# A nanobody against a DUF2007 domain-containing protein

Our target is a DUF2007 domain-containing protein from Capnocytophaga: MKTELKKLYEGDLSTVTLLKAALEAVEITPIVKDPMASATIAGYGALGGAQQVFVFEDQWEQATTILRELNLNEG

Our starting nanobody, numbered sequentially along its chain: QVQLQESGGGLVQPGGSLRLSCAASGSISSANTRGWYRQDPGKGRELVALIGIRGFEIYAGSVKGRFTISRDNAKNTVYLEMSSLKPEDTAVYYCNAYIQISPNGGEHFWGQGTQVTVSS

Predicted structure:
């Protein structure tokens, strides 16, 4: 309960899918948020939806190591 | 364009071994990762193993200790050595390359798949 969620990465579905799979292989289950899933359709710019990946603070160092090893850049 | 071709699948008895190969053609030099996924009928593809450009390896928990991924950059080929095979390893295995094309996005490239069947 004392562990806070921190945003680890934001990217397209393709990249987040890779990151999520890698994190789960090291037993980190990230929280993935998709703002587009709640977006209204009606011509609204539901463009290339950025996916947001969160991990708990105590997973941060391991998760950032995975980012580096996958050679994913933080924008 | 990157094109990937798997080989080495087949029928094997429980406890057996197989080596899958994934040859790449086209430009692959910018790939962040190469890897293997597998898929049962009616299910999504699940990660089996990844290898990064610097050699970092990631395995699904269900295959750790039994499967090994490796890369031969001179041949533009990635391998999956599978040992101690179990019936639950039966699936179509797809090789994959992930290439980051922008700061926040990229693309996966897939082979056509090779069937691995583990049955007595």
């Amino acid at each position: 309960m004392k562990t806070e969620l921190k945003k680890l990465y934001e990217g397209d579905l393709s990249t987040v899918t890779l990151l999520k799979a890698a994190l789960e292989a090291v037993e980190i289950t990230p929280i993935v948020k998709d703002p587009m899933a709640s977006a209204t359709i009606a011509g609204y710019g539901a463009l290339g939806g950025a996916q947001q990946v969160f991990v708990f603070e105590d997973q941060w160092e391991q998760a950032t190591t995975i980012l580096r090893e996958l050679n994913l850049n933080e924008g | 364009q990157v094109q990937l071709q798997e080989s080495g699948g087949g029928l094997v008895q429980p406890g057996g071994s197989l080596r899958l190969s994934c040859a790449a053609s086209g430009s692959i030099s910018s790939a962040n990762t190469r890897g293997w996924y597998r898929q049962d009928p009616g299910k999504g593809r699940e990660l089996v193993a990844l290898i990064g450009i610097r050699g970092f390896e990631i395995y699904a928990g269900s295959v750790k200790g039994r499967f090994t991924i490796s890369r031969d950059n001179a041949k533009n080929t990635v391998y999956l050595e599978m040992s101690s095979l179990k019936p639950e390893d039966t699936a179509v295995y797809y090789c994959n390359a992930y290439i980051q094309i922008s700061p926040n996005g990229g693309e996966h490239f897939w082979g056509q798949g090779t069937q691995v069947t583990v049955s007595s």

Every structure and every change in binding here is computed, not measured.

## L50→V

We begin in the binder's CDR2, where L50 rests against the target's helical L18. L50→V is predicted to be deleterious, so the starting design remains our template. Valine finds no lasting contact, and the binder's H108 also loses L18. The shorter side chain probably cannot reach.

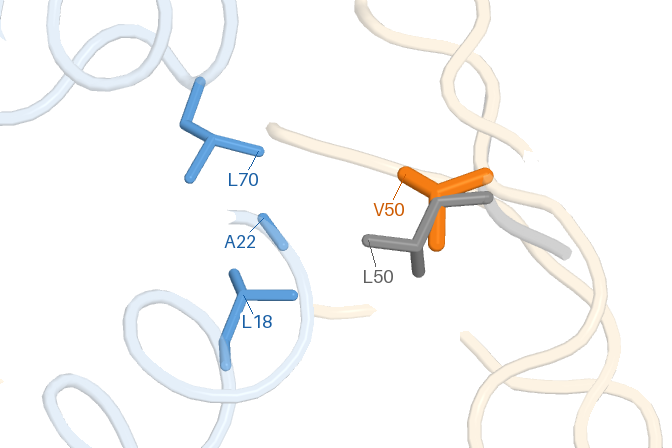
L50→V, with the old side chain gray, the new one orange and target L18, A22 and L70 blue. Only one of the repeated predictions is pictured each time, with dashes for its possible hydrogen bonds; the text follows the consensus of the predictions, so the two can differ.

## T33→V, G52→T, Y98→F, Q100→K

The binder's Y98 hydrogen-bonds to target T15 and lies against T15 and L18. T33 grazes target L18 and L70, G52 grazes E69, and Q100 brushes Y9 and N71 through N73.

This mutant comes out ahead in the prediction and becomes the template. V33 now meets target L18, F98 keeps the packing without the hydroxyl, and K100 hydrogen-bonds to the backbone of target N71. T52 stays marginal, while L50 loses L18 and R54 loses a bond to target R68. A less polar cover for L18 may help, but we cannot credit any single replacement.

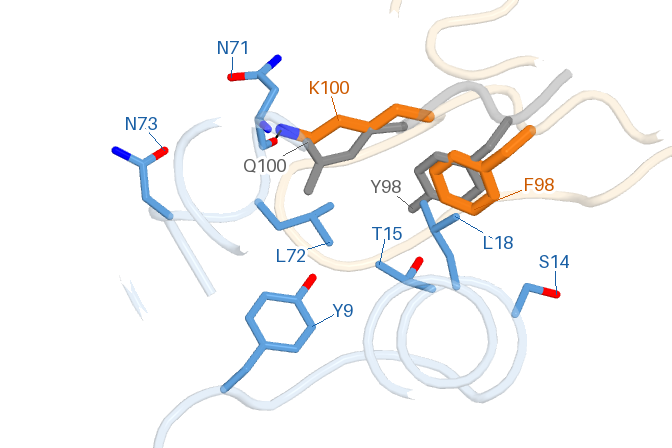
Y98→F and Q100→K near target S14, T15, L18 and N71.

## L50→I, T52→R, F56→L, P103→N

The binder's F56 leans on target I66 and E69, while L50, T52 and P103 only skim the target. The prediction puts this mutant behind. R52 bonds to the E69 backbone and meets L70, and N103 reaches E74, but L56 keeps only E69 and the binder's I58 leaves A22. Those nonpolar losses may outweigh the gains.

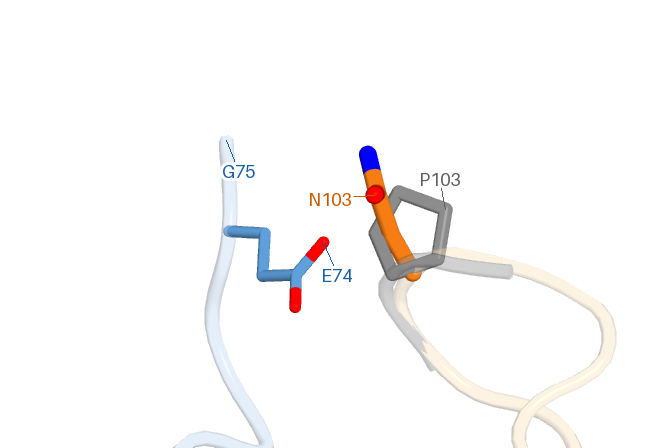
P103→N beside target E74 and G75.

## T52→L

Taken alone, T52 lightly brushes target E69 and L70. Leucine here is predicted to be deleterious. Yet it nestles against both, and the binder's L50 regains L18. The contacts do not explain the result.

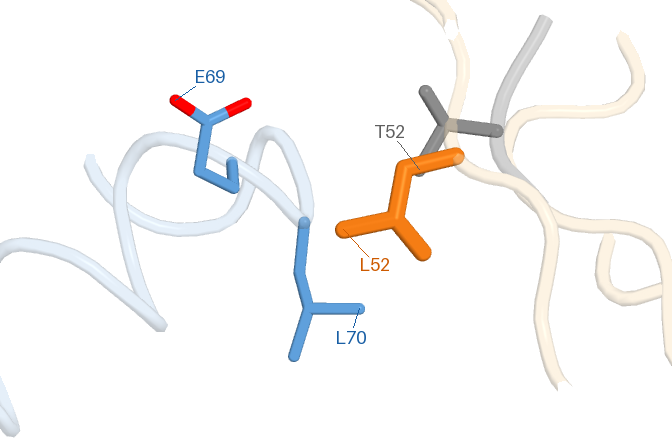
T52→L beside target E69 and L70.

## R54→S, P103→G, N104→E, G105→P

In CDR3, N104 touches target G11 and pairs backbone to backbone with D12. G105 and P103 make glancing contacts, and R54 has no steady partner. Together the replacements are predicted to be neutral, and the template stays. P105 settles on D12 and the binder's K100 forms a salt bridge with it, but the backbone bonds involving target D12 at position 104, N71 and T15 are lost. The exchange seems to balance.

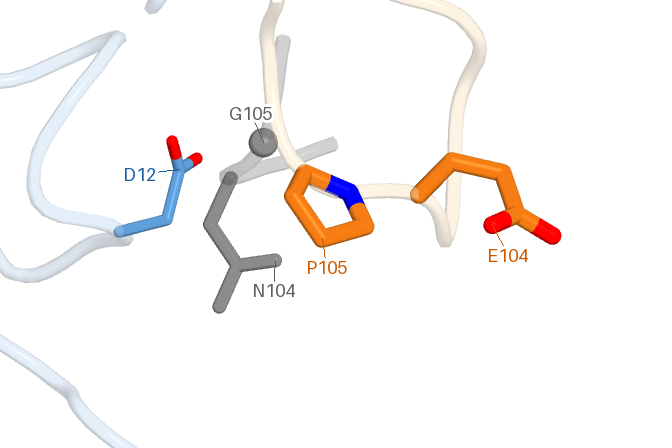
N104→E and G105→P at target D12, with the old binder overlaid on the new arrangement.

## N32→M, L50→K, F56→Y, Y59→I

Here F56 lies against target I66 and E69, L50 skims L18, A22 and L70, and N32 and Y59 graze N71 and A25 respectively. The mutant falls far behind in the prediction, with no reliable placement on the target. A lysine facing that nonpolar patch is a plausible cause, though it is not isolated.

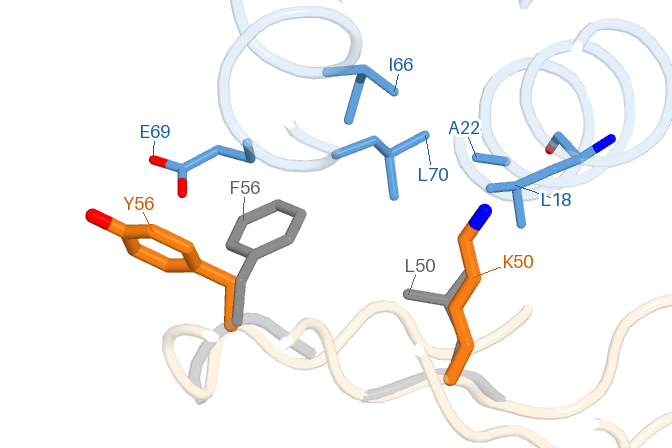
L50→K and F56→Y overlaid on the earlier complex, near target L18, A22, I66, E69 and L70.

## I58→L

The binder's I58 sits on the target's helical A22. Moving its branch point outward is predicted to be beneficial, and this mutant becomes the template. L58 spans A22 and V26, and the binder's G61 gains a backbone hydrogen bond with A25. Leucine's shape probably lets the neighboring backbone settle against the helix.

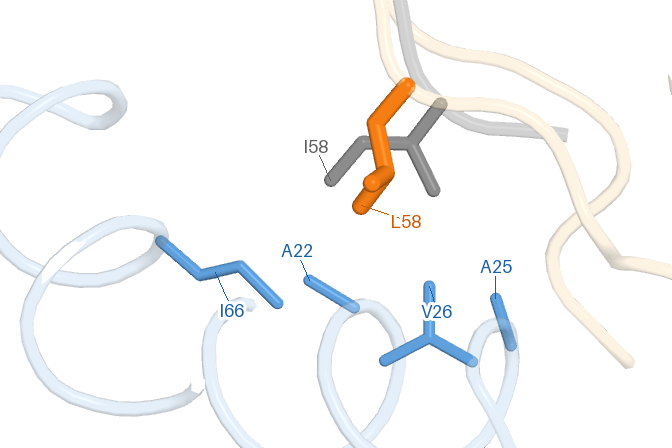
I58→L among target A22, A25, V26 and I66.

## F56→H

In this template, F56 rests on target E69. With histidine, the design comes out behind in the prediction. The E69 contact survives, and the binder's L58 adds I66, so contacts alone give no reason. Perhaps the smaller, more polar ring covers this surface less well.

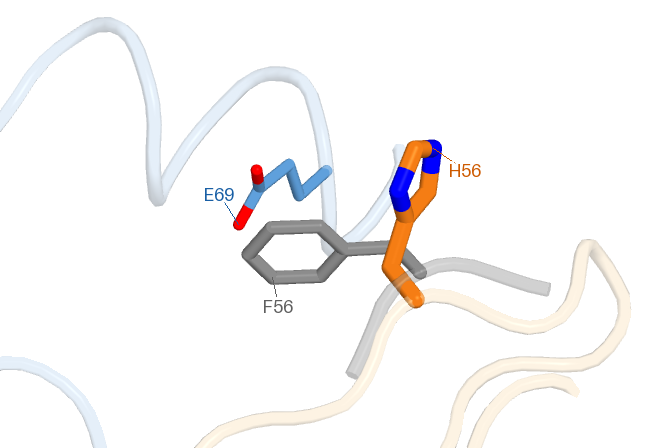
F56→H beside target E69.

## F98→S, H108→Q

The binder's F98 covers target S14, T15 and L18, while H108 touches S14 and L18 and bonds to the S14 backbone. The pair is predicted to be neutral, and we keep the template. Q108 preserves the bond, but S98 merely grazes L18 and several other contacts go. New links from N32 to target L70 and from L58 to I66 may compensate.

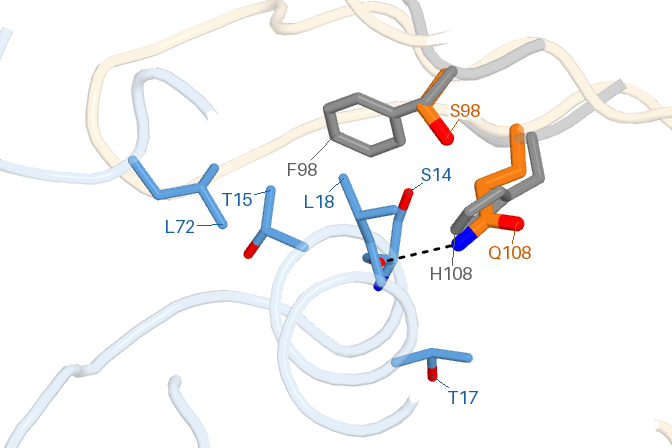
H108→Q and F98→S near target S14, T15 and L18.

## N32→E, R54→E, F98→Q, K100→Q

F98 again covers target S14, T15 and L18, and K100 bonds to the N71 backbone. R54 brushes N71, and N32 has no regular partner. This combination is predicted to be strongly deleterious. The binder docks differently, with Q98 at target A21 and E24, and Q100 unengaged. Adding negative charge against an acidic target may be part of the trouble.

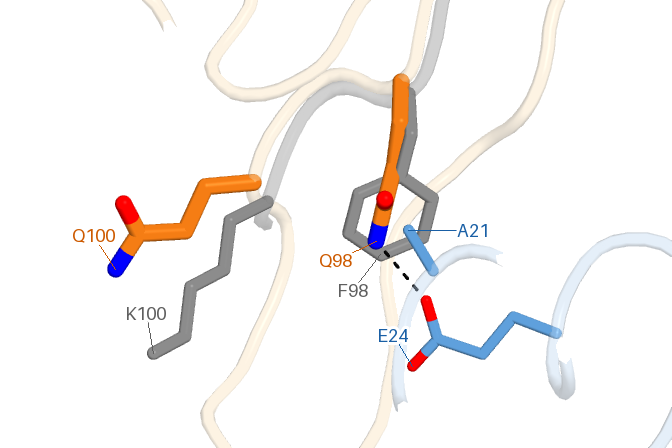
F98→Q and K100→Q with target A21 and E24, the old binder overlaid on the new arrangement.

## F56→I

We return to F56 and its contact with target E69. Isoleucine is predicted to be deleterious. As with histidine, E69 is retained and L58 picks up I66. Since both a polar ring and a nonpolar branched chain fall short, phenylalanine's broad, nonpolar face may be what matters.

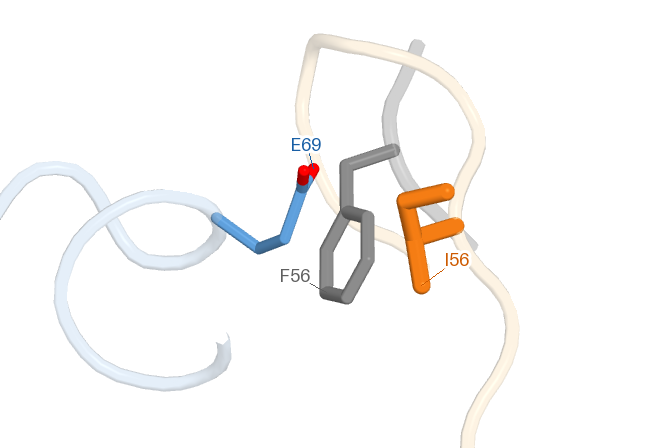
F56→I beside target E69.

## V33→T, L50→Q, R54→L, K100→G

The binder's V33 and L50 contact target L18 and L70 respectively, while K100 bonds to the N71 backbone and R54 skims that residue. The prediction leaves this mutant far behind, and no dependable complex emerges. Making two nonpolar contacts polar while removing the lysine may be too much, though we cannot divide the blame.

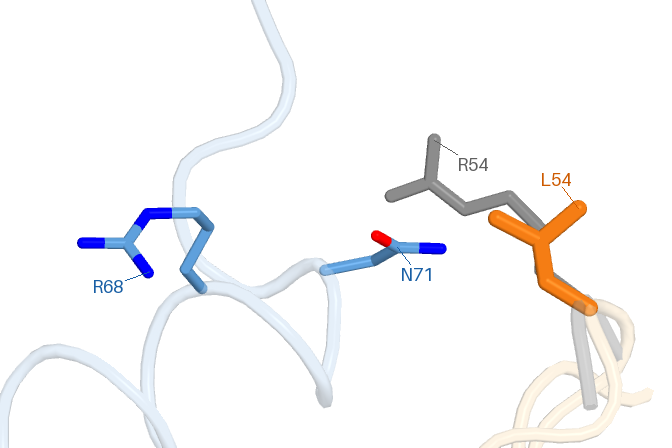
R54→L overlaid on the earlier complex, near target R68 and N71.

## T52→F, F98→M, P103→A, G105→D

T52 now touches target L70, and F98 covers S14, T15 and L18. P103 is peripheral, and G105 grazes D12 and T15. The predicted effect is strongly deleterious. D105 brings negative charge close to D12, M98 keeps only L18, and G61 loses its bond to A25. Repulsion is a likely contributor, and new contacts from F52 and R54 to target E69 do not make up the loss.

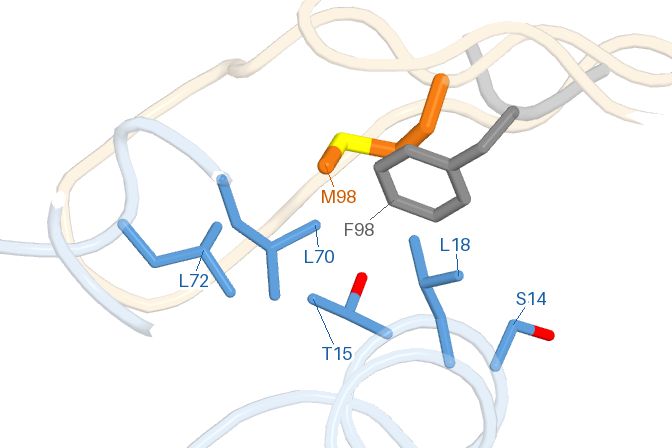
F98→M near target S14, T15, L18, L70 and L72.

## Y59→F

The binder's Y59 only brushes target A25. Removing its hydroxyl is predicted to be neutral, so the template stands. Phenylalanine brushes A25 just as lightly, suggesting that the hydroxyl contributes little.

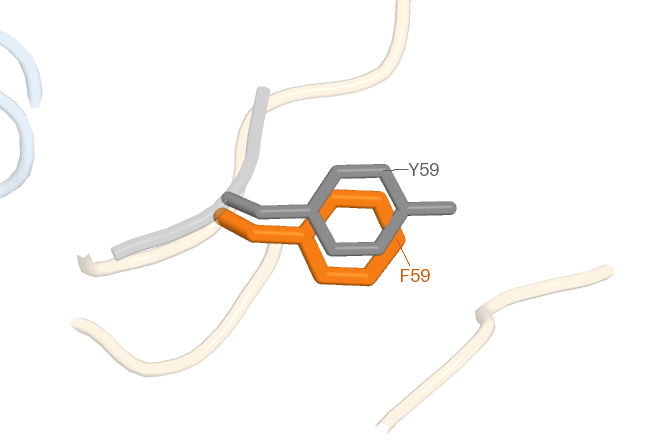
Y59→F, with no target residue close enough to draw.

## R34→T, G105→P

R34 has no steady target contact, and G105 skims target D12 and T15. This mutant comes out ahead in the prediction and is our new template. P105 rests on D12, and K100 trades its N71 bond for a salt bridge to D12, while N104 loses its hold on G11 and D12. T34 stays unengaged.

Proline may stiffen the loop in a useful shape. However, the same D12 contacts appeared in the earlier, neutral mutant containing G105→P, so its companions matter and proline cannot take sole credit.

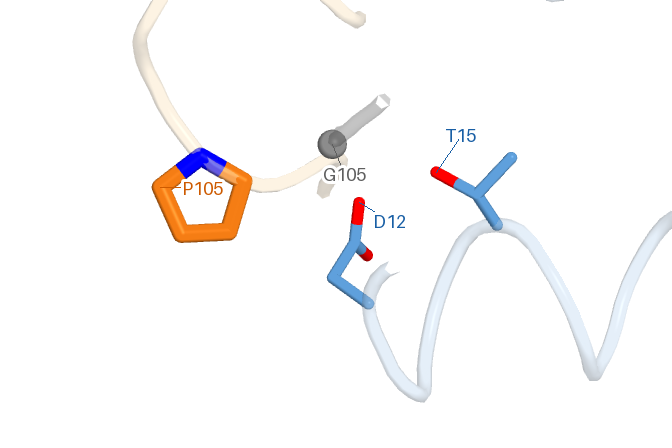
G105→P beside target D12 and T15.

## R54→S, F56→D, L58→I, H108→F

R54 lies against target N71, F56 against E69, and L58 against A22 and V26. H108 bonds to the S14 backbone and touches S14 and L18. The set is predicted to be strongly deleterious. D56 puts like charge next to E69, I58 shifts to I66 and L70, and F108 adds T17 but cannot make the hydrogen bond. Repulsion and the lost grip on A22 and V26 probably both count.

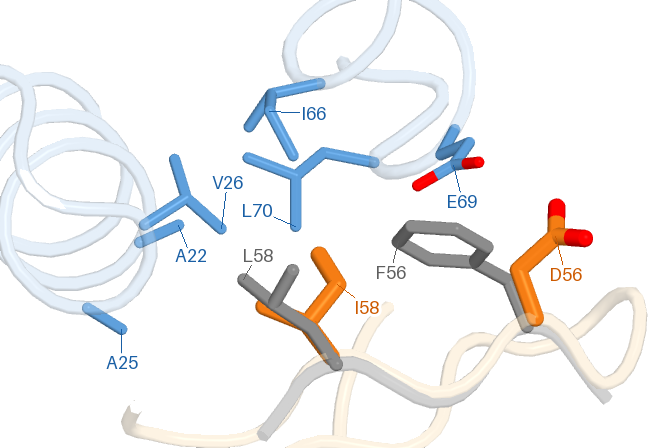
L58→I and F56→D near target A22, V26, I66, E69 and L70.

## S30→G, R54→S, E57→R, I101→R

Of these binder residues, only R54 has a regular partner, target N71. The mutant draws level in the prediction and is not kept. None of the new side chains holds on to the target, so the R54 contact looks dispensable, and positive charge without a partner seems to add little.

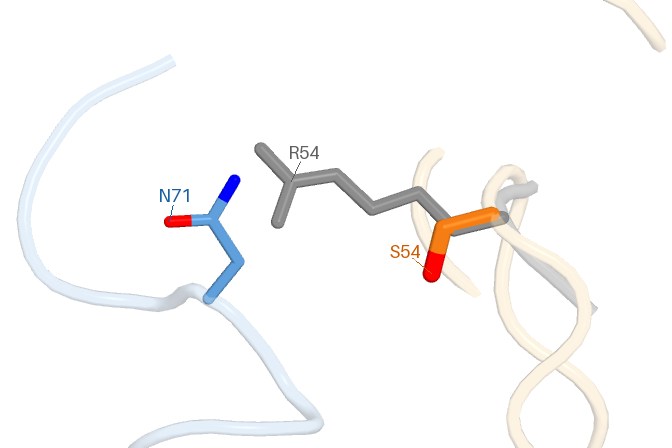
R54→S beside target N71.

## I28→T, E57→L

Neither I28 nor E57 steadily touches the target. Replacing both is predicted to be neutral, and the template is unchanged. The new residues make no lasting contact either, which probably explains the tolerance.

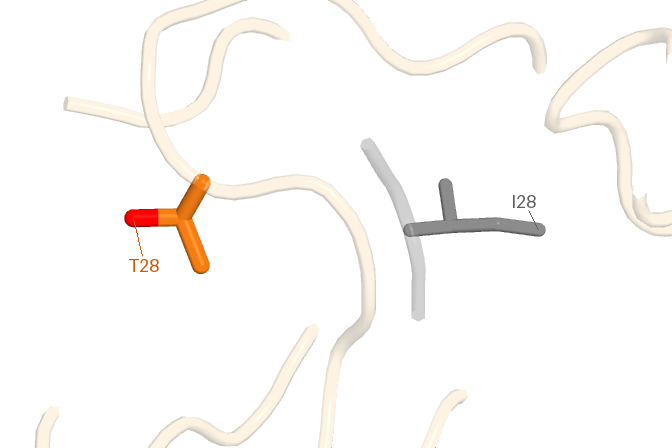
I28→T, with the old binder overlaid on the new arrangement and no target residue close enough to draw.

## A31→I

A31, in CDR1, likewise lacks a steady partner. Isoleucine comes out about even in the prediction and is not adopted. The larger side chain still finds no stable contact.

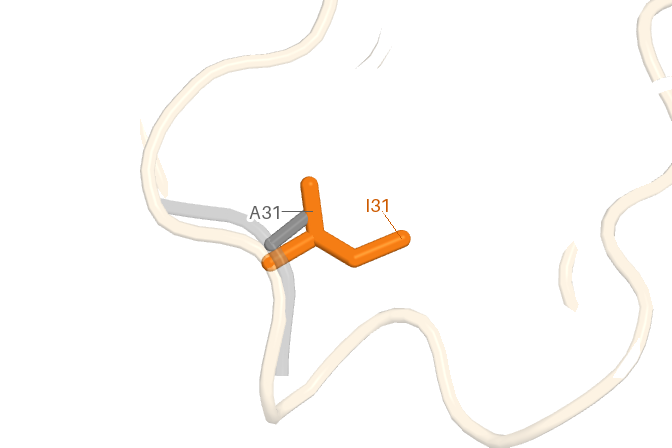
A31→I, with no target residue close enough to draw.

## What this target wants

The best design carries T33→V, R34→T, G52→T, I58→L, Y98→F, Q100→K and G105→P. It comes out far ahead of the start in the prediction, with a confidently modelled interface.

Its sequence is: QVQLQESGGGLVQPGGSLRLSCAASGSISSANVTGWYRQDPGKGRELVALITIRGFELYAGSVKGRFTISRDNAKNTVYLEMSSLKPEDTAVYYCNAFIKISPNPGEHFWGQGTQVTVSS

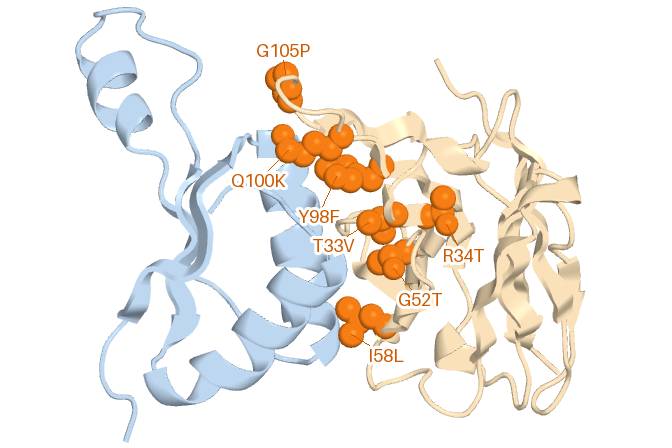
The final complex, target pale blue and binder pale orange, with side chains that differ from the start as orange spheres.

The predictions favor a largely nonpolar cover for the target's helices. The binder's V33 and F98 meet L18, framework Y37 and L47 meet A21, and L50 and T52 meet L70. Shape matters too: leucine is preferred to valine at 50 and to isoleucine at 58, threonine to leucine at 52, and phenylalanine to histidine or isoleucine at 56.

Polar contacts border that cover. The binder's K100 pairs with target D12 alongside P105, the G106 backbone bonds to D12 and S14, and G61 bonds to A25. Position 108 appears to suit a hydrogen-bonding side chain, though F98 and H108 can be exchanged together for serine and glutamine at little predicted cost.

The predictions argue against acidic residues at binder positions 56 and 105, which face E69 and D12, and against polar ones at 50, although that evidence comes from combined replacements. Positions 28, 30, 31, 57 and 101 tolerate the changes tried, with no predicted gain.